Mutating an antibody Fv against a bacterial nuclear transport factor 2 family protein

The target, a nuclear transport factor 2 family protein, had this sequence: MYKIITFLFVLMAFTVNLSAKPATNADLIKSNVIAMWAAVEKGDVEEYLKYVHDDYTVFGESDTYLQSGKDKERASYADYLMRAKNVRTFMHQPEFHIRGNTAWMTYYWTDSGTINGERFTSRGKSTRIFVKENGQWLCIHGHFTAVE

The starting Fv was: VH: DVQLQESGPSLVKPSQTLSLTCSVTGDSVSFYGWSWIRKFPGNRLEYMGYVSSSGKTYYNPSLKSRISITRDTSKNQYYLDLNSVTTEDTATYYCANGLLEYWGQGTLVTVSA VL: DIVLTQSPATLSVTPGNSVSLSCRASQSIENLLHWYQQKSHESPRLLIKYASERVSGIPSRFSGSGSGTDFTLSINSVETEDFGMYFCQQDMFDPLTFGGGTKLEIK

Folding the sequences together gives this model.
Amino acid sequence: MYKIITFLFVLMAFTVNLSAKPATNADLIKSNVIAMWAAVEKGDVEEYLKYVHDDYTVFGESDTYLQSGKDKERASYADYLMRAKNVRTFMHQPEFHIRGNTAWMTYYWTDSGTINGERFTSRGKSTRIFVKENGQWLCIHGHFTAVE
Amino acid sequence: DVQLQESGPSLVKPSQTLSLTCSVTGDSVSFYGWSWIRKFPGNRLEYMGYVSSSGKTYYNPSLKSRISITRDTSKNQYYLDLNSVTTEDTATYYCANGLLEYWGQGTLVTVSA
Amino acid sequence: DIVLTQSPATLSVTPGNSVSLSCRASQSIENLLHWYQQKSHESPRLLIKYASERVSGIPSRFSGSGSGTDFTLSINSVETEDFGMYFCQQDMFDPLTFGGGTKLEIK
Repeated sequence: MYKIITFLFVLMAFTVNLSAKPATNADLIKSNVIAMWAAVEKGDVEEYLKYVHDDYTVFGESDTYLQSGKDKERASYADYLMRAKNVRTFMHQPEFHIRGNTAWMTYYWTDSGTINGERFTSRGKSTRIFVKENGQWLCIHGHFTAVE
Repeated sequence: DVQLQESGPSLVKPSQTLSLTCSVTGDSVSFYGWSWIRKFPGNRLEYMGYVSSSGKTYYNPSLKSRISITRDTSKNQYYLDLNSVTTEDTATYYCANGLLEYWGQGTLVTVSA
Repeated sequence: DIVLTQSPATLSVTPGNSVSLSCRASQSIENLLHWYQQKSHESPRLLIKYASERVSGIPSRFSGSGSGTDFTLSINSVETEDFGMYFCQQDMFDPLTFGGGTKLEIK
């Protein structure tokens, strides 16, 4: 879960002529990834998919071959979340690279949860690719590598 | 709106195989996992098993040698087969999604001679 | 298997009053306890998941609490539509198991 430090200047954005600092594209993409993981932690696969482009592809940490399509992503998370309980996911050291309406993000992650009464933890690194369409950043590709 | 509907015989003779169908609408059987649960006379519920979105199965050890759960994605259906039934298998059988959020209406199956 | 013991077996209540239903697990199941309602001639309906999270569309008079081994379903100001059976279900250990149920009936 991402922790945000409250900033007093946010409260000063009360009036029409006072402006709050606008969210950057990096802020929007990070917010979407956090929302995607919050959905996974709630077991809400359909909410997760709202941030996923129809043309999504992924090299998942256990996949031998590229997985294509939103339906494959749906099925993969549904299998995982049927077995894994109290899932928590943390993002570390996110970096964002934005080129017009295309971006990629790199980060490390730590997952934990319980399967059949046994606690697990895992770590990895990921690259995610995003496209901005109709004012929204959608994840179009992911690459996940598990680390010891 | 996911809906599940059980169908199959209401009476089965001892030693036969109980076979039930669950028809799923509002979602694809291939997208999620799906379960079978039964309720005995006297209100005891028993989780029987599931088939996952990838086609893997889990069976309650109490039923492992007798139970089979399969699916047919082209018909959007999944199935329960329970072999070698006895009168102790008399129960109301429910299909449900893997997270047990959506349940069918249930079908009573009586096992008697 | 994890045994879930529900008490009381039957609970008689006048509509408008509040009640609490107990579920006790034979070992810790953390927060992986769910509550179902089953009215006559209906299928089970999920009310509360993960001990305390009310499912969308469930009236706010229903609430759940507890963790570990002791869990409670509370119904504030029982309405006539609330009468029926209530089951708890654990989701931590295979096989999944259910409690024996509490029948909520009109006094």

The site was largely helical, taking in Glu46 and the stretch from Asp71 to Arg83, with loops contributing Lys85, Asn86, Asn116 and Gly117. The heavy chain (HC) covered most of the helical surface, while the light chain (LC) met Arg83 and the loops. Antibody residues carry HC or LC and are numbered sequentially along each chain; unlabelled residues are the target's. Every structure and binding outcome here was computed, and none was measured. Each variant was built on and compared with the template, the best design up to that point.

With HC Ser53Arg and LC Phe93Gln, affinity probably sank far below the starting design's. HC Ser53 had sat against Ala75, hydrogen bonding to its backbone and to Asp79, and LC Phe93 had rested on Gly117. The variant could not be placed reliably on the target. Arginine might suit a nearby aspartate in charge, but was perhaps too long for this close approach.

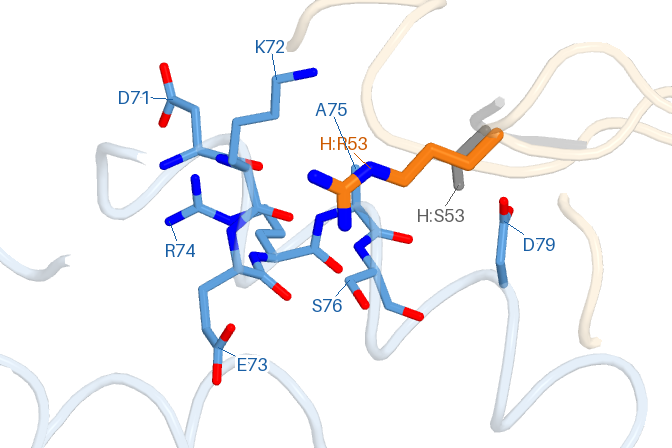
HC Ser53Arg overlaid on the earlier pose near Ala75 and Asp79, with the old side chain gray, the new one orange and target residues blue. Dashes in these pictures mark polar contacts in a single prediction; the discussion ignores those that don't recur across predictions.

Next came HC Phe31Tyr, Tyr32Arg and Ser52Tyr, and the predicted outcome was an improvement. HC Tyr31 lay on Asp71 and Arg74 as the phenylalanine had. HC Arg32 traded a hydrogen bond to Glu46 for a salt bridge, though it gave up packing on Arg74 and Ala78 and brought its charge close to Arg74. HC Tyr52 leaned on Asp79 and Met82, where serine had only grazed Asp79. The salt bridge and added packing plausibly outweighed these costs and a lost hydrogen bond from HC Ser54 to Asp79. All three mutations entered the template.

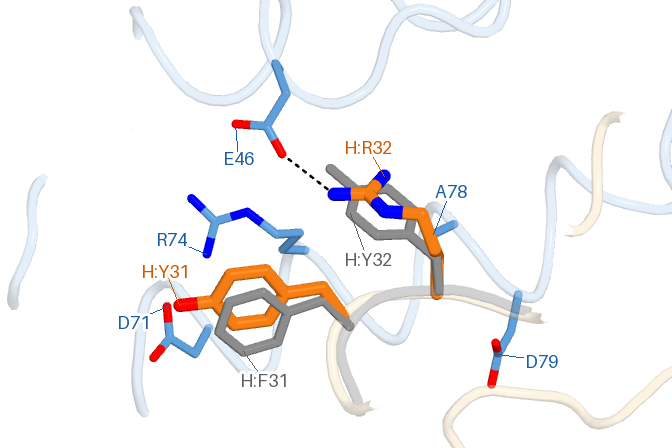
HC Tyr32Arg and Phe31Tyr beside Glu46, Asp71 and Arg74.

Following HC Arg32His and LC Glu30Arg, predicted affinity decreased sharply. No dependable pose emerged. Histidine, shorter and mostly neutral, would be a poor replacement in the Glu46 salt bridge, and the charge reversal may have disturbed the hydrogen bond that LC Glu30 made to Asn86 in the template.

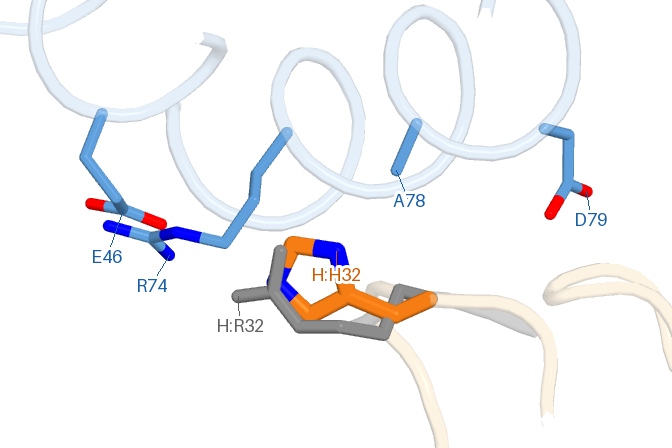
HC Arg32His superposed on the template pose, with Glu46 and Arg74.

On the prediction, HC Tyr52Asp and Ser53Ile with LC Leu32Glu would make binding much weaker. The model settled on no clear complex. Together they removed the ring lying on Asp79 and Met82, the hydroxyl of HC Ser53 and the leucine against Lys85, so the blame could not be assigned.

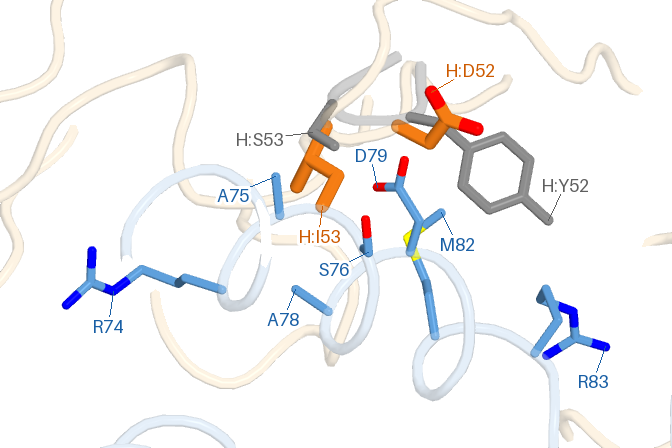
HC Ser53Ile and Tyr52Asp laid onto the template pose near Ala75, Asp79 and Met82.

For the variant with HC Gly33Tyr, HC Gly98Trp and LC Asp91Tyr, computed affinity fell steeply. Its position on the target was uncertain. Both glycines had just brushed Met82, and there may have been no room for large rings. LC Asp91 also surrendered the charge that had paired it with Arg83 and Lys85.

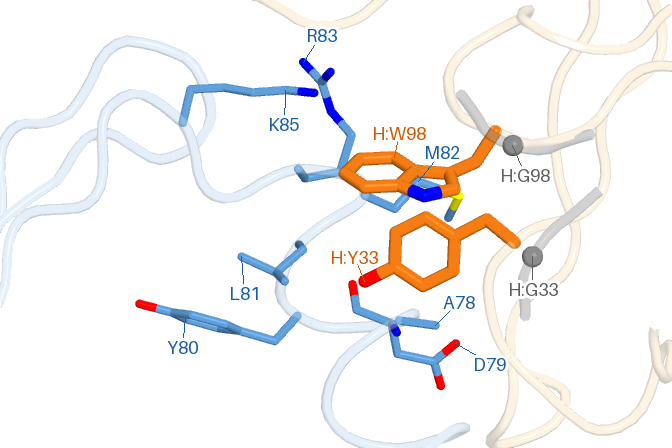
HC Gly98Trp and Gly33Tyr overlaid on the template pose around Asp79 and Met82.

Once HC Tyr50Val and Ser53Asp were made, the modelled interaction was badly undermined. Again there was no trustworthy pose. Valine probably could not reach Met82 and Arg83 as the tyrosine had, and aspartate would put a negative charge where serine had hydrogen bonded to the acidic Asp79.

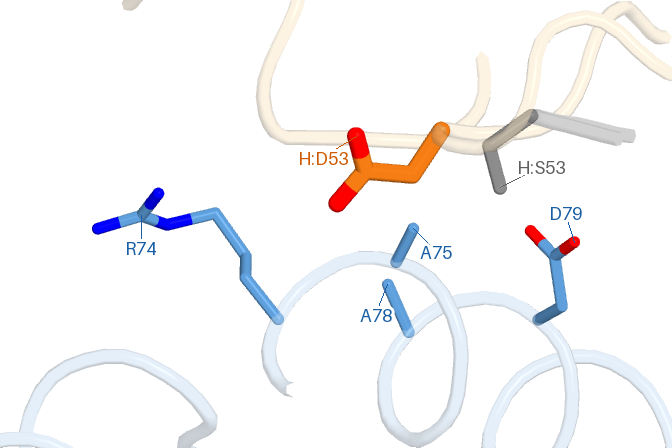
HC Ser53Asp beside Ala75 and Asp79.

The affinity of the HC Arg32Phe, LC Leu32Thr and LC Leu96Ser variant probably dropped far below the template's. HC Phe32 packed on Arg74 and Ala78 but offered Glu46 no charge. LC Thr32 still met Lys85, while LC Ser96 lost the leucine's faint contact with Arg83. The missing salt bridge was the likeliest cause, although it was not tested alone.

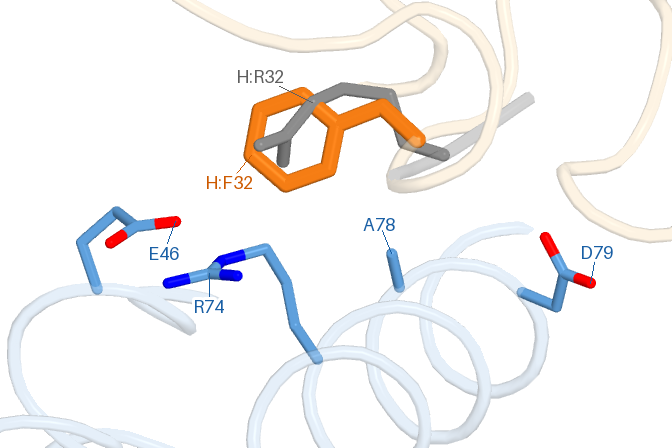
HC Arg32Phe among Glu46, Arg74 and Ala78.

HC Tyr31Phe was then combined with LC Asn31Asp and Asp91Ser, and the predicted result was a decline. The first two preserved their contacts, with Asp71 and Arg74 and with Asn86 respectively. LC Ser91, however, scarcely reached Lys85, where aspartate had bridged both Lys85 and Arg83, and LC Asp94 lost its own salt bridge to Arg83. New packing of HC Leu99 on Met82 apparently did not make up for leaving this basic patch unpaired.

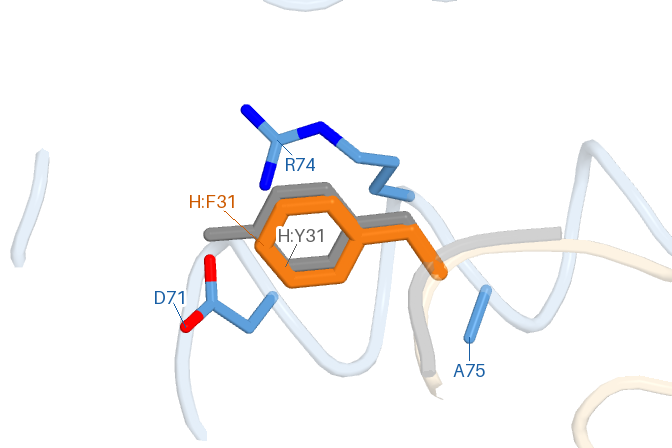
HC Tyr31Phe against Asp71 and Arg74.

After HC Leu99Asn, LC Asp91Ser and LC Phe93Asp, expected affinity decreased greatly. No binding mode could be assigned with confidence. Besides removing the same LC carboxylate, this variant made two hydrophobic side chains polar: HC Leu99, which had skimmed Leu81 and Met82, and LC Phe93, which had covered Asn116 and Gly117. Those extra losses may explain the deeper fall.

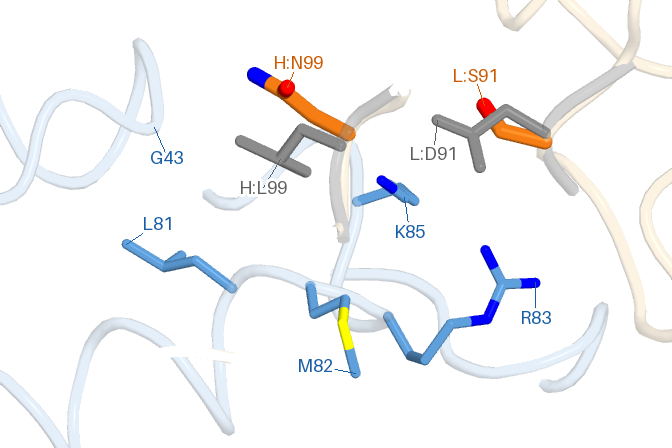
HC Leu99Asn and LC Asp91Ser superposed on the template pose near Met82, Arg83 and Lys85.

HC Ser54Arg with LC Asp94Arg would, by this prediction, make binding far weaker. The pose was unresolved. HC Ser54 had bonded to Asp79 through its backbone, which arginine could in principle retain. LC Asp94 had formed a salt bridge with Arg83, so turning that attraction into repulsion was the more obvious suspect.

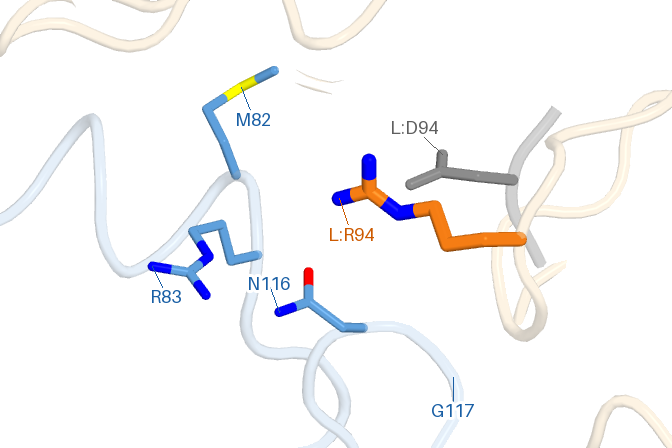
LC Asp94Arg next to Arg83 and Asn116.

For HC Tyr31Phe together with Tyr52Asp, predicted affinity rose. HC Phe31 kept the packing on Asp71 and Arg74. HC Asp52 stayed against Asp79 despite their like charges and no longer packed on Met82, while HC Tyr50 gained a hydrogen bond to Arg83. HC Ser53 lost its bond to the Ala75 backbone, and HC Ser54 its bond to Asp79. These contacts did not readily explain the gain, though removing the neighbouring ring may have let HC Tyr50 settle. Both mutations had appeared in poorer variants, showing how partners can mask an effect. This became the template.

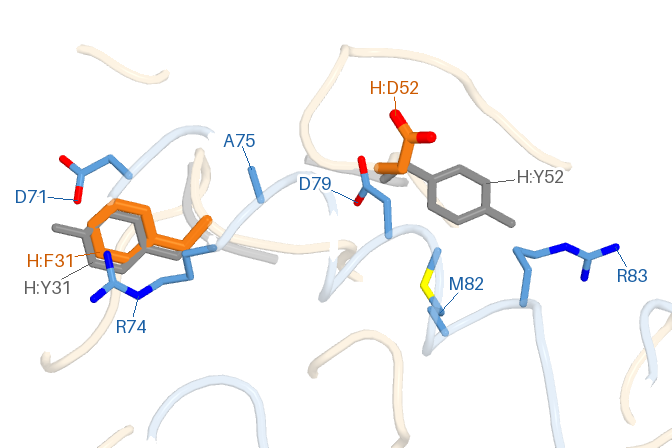
HC Tyr31Phe and Tyr52Asp with Asp71, Arg74, Asp79 and Arg83.

With HC Phe31Ser, Asp52Asn and Leu99Asn, the modelled interaction was weakened. HC Ser31 only skirted the helix that the ring had packed against, and HC Asn99 made no lasting contact. HC Asn52 remained on Asp79 without the charge conflict, but the bond from HC Tyr50 to Arg83 disappeared. Any electrostatic relief was seemingly outweighed.

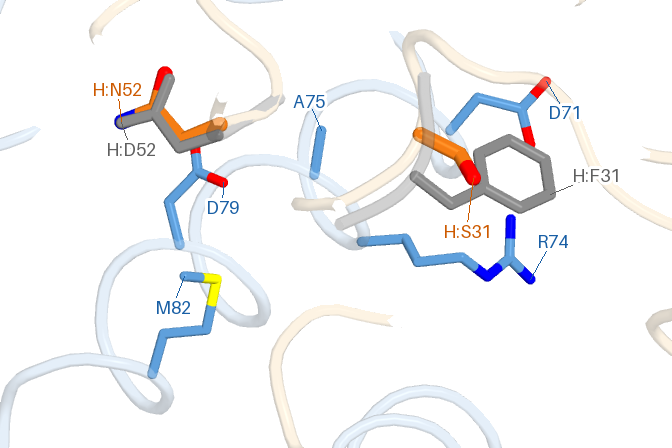
HC Phe31Ser and Asp52Asn near Asp71, Arg74 and Asp79.

For HC Arg32Lys, HC Ser53Asn and LC Asn31Arg, affinity probably ended up far beneath the template's. The complex could not be modelled convincingly. Lysine kept the charge for Glu46 but lacked arginine's reach and forked head, asparagine was bulkier than the serine beside Ala75 and Asp79, and LC Asn31 had been hydrogen bonded to Asn86. Any of these could have mattered.

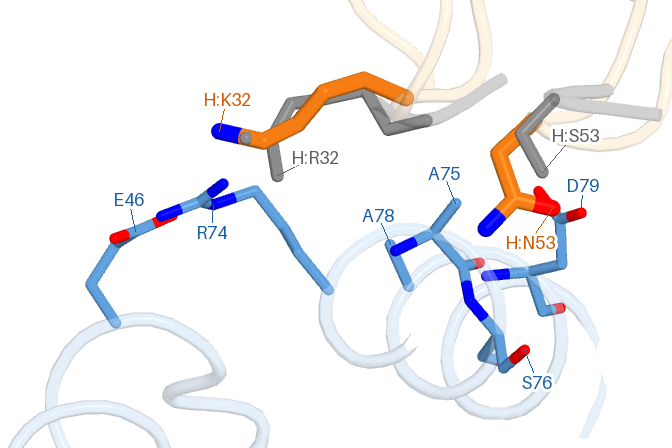
HC Ser53Asn and Arg32Lys laid onto the template pose beside Glu46, Ala75 and Asp79.

HC Phe31Ser was paired with Ser53Leu, and the computed outcome was a severe decline. No reliable pose remained. An earlier variant containing HC Ser31 had still docked, which pointed toward the leucine, too large perhaps for the space by Ala75 and without a hydroxyl for Asp79.

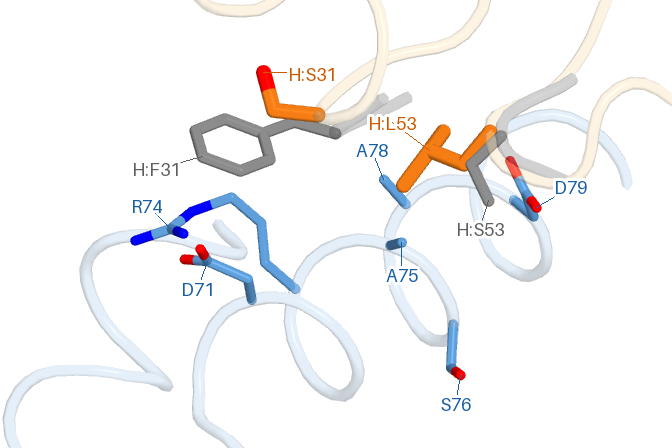
HC Ser53Leu and Phe31Ser overlaid on the template pose along Arg74, Ala75 and Asp79.

Following HC Arg32Leu and LC Leu32Ile, predicted affinity decreased substantially. LC Ile32 still packed on Lys85, but HC Leu32 lay on Arg74 with no salt bridge to Glu46, which now had the like-charged HC Asp27 nearby. HC Phe31 slipped off Arg74, and HC Tyr50 lost its bond to Arg83. New contacts from LC Lys49 to the Lys42 backbone and LC Tyr50 to Lys85 suggested a shifted fit that did not compensate.

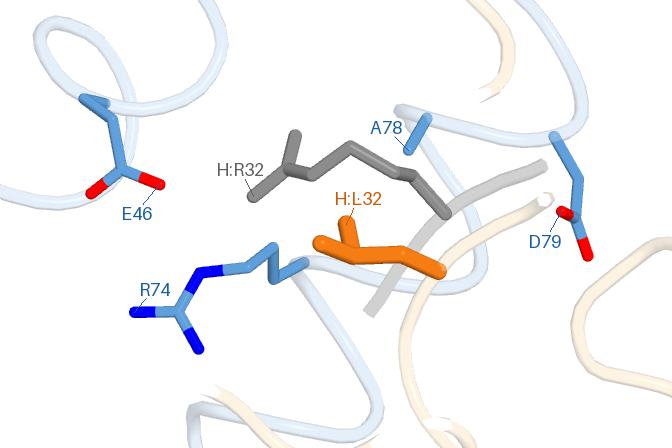
HC Arg32Leu with Glu46, Arg74 and Ala78.

The best design overall came from the HC Tyr31Phe and Tyr52Asp variant. It differed from the start only by HC Tyr32Arg and Ser52Asp, had a confidently modelled interface, and was predicted to bind far better: VH: DVQLQESGPSLVKPSQTLSLTCSVTGDSVSFRGWSWIRKFPGNRLEYMGYVDSSGKTYYNPSLKSRISITRDTSKNQYYLDLNSVTTEDTATYYCANGLLEYWGQGTLVTVSA VL: DIVLTQSPATLSVTPGNSVSLSCRASQSIENLLHWYQQKSHESPRLLIKYASERVSGIPSRFSGSGSGTDFTLSINSVETEDFGMYFCQQDMFDPLTFGGGTKLEIK

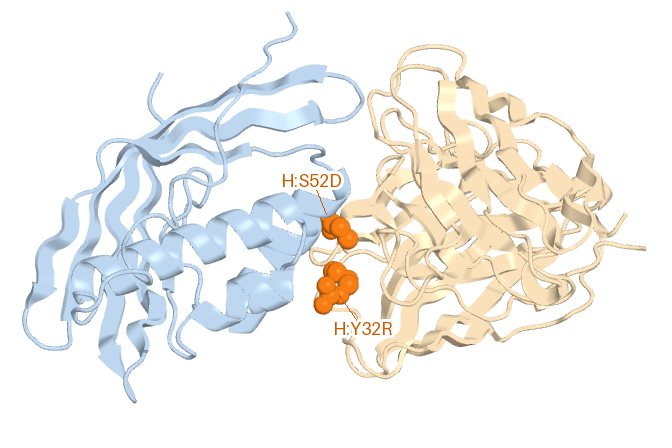
The final complex, with the target pale blue, the Fv pale orange and the side chains that differ from the start as orange spheres.

Since mutations always came in groups, the preferences are inferences. The predictions favored arginine at HC 32 for Glu46, an aromatic ring at HC 31 over Asp71 and Arg74, and tyrosine at HC 50 against Met82 and Arg83. They favored a small hydroxyl at HC 53 between Ala75 and Asp79, where every replacement accompanied a lost pose. HC 52 was more permissive, accepting tyrosine or aspartate. On the other side, they favored aspartates at LC 91 and 94 for Lys85 and Arg83, hydrogen bonding to Asn86 from LC 30 and 31, and hydrophobic packing from LC Leu32 on Lys85 and LC Met92 and Phe93 on Gly117. They argued against bulk at HC 53 or the HC glycines near Met82, against leaving Glu46 unpaired, and against removing or reversing the acids facing Arg83 and Lys85.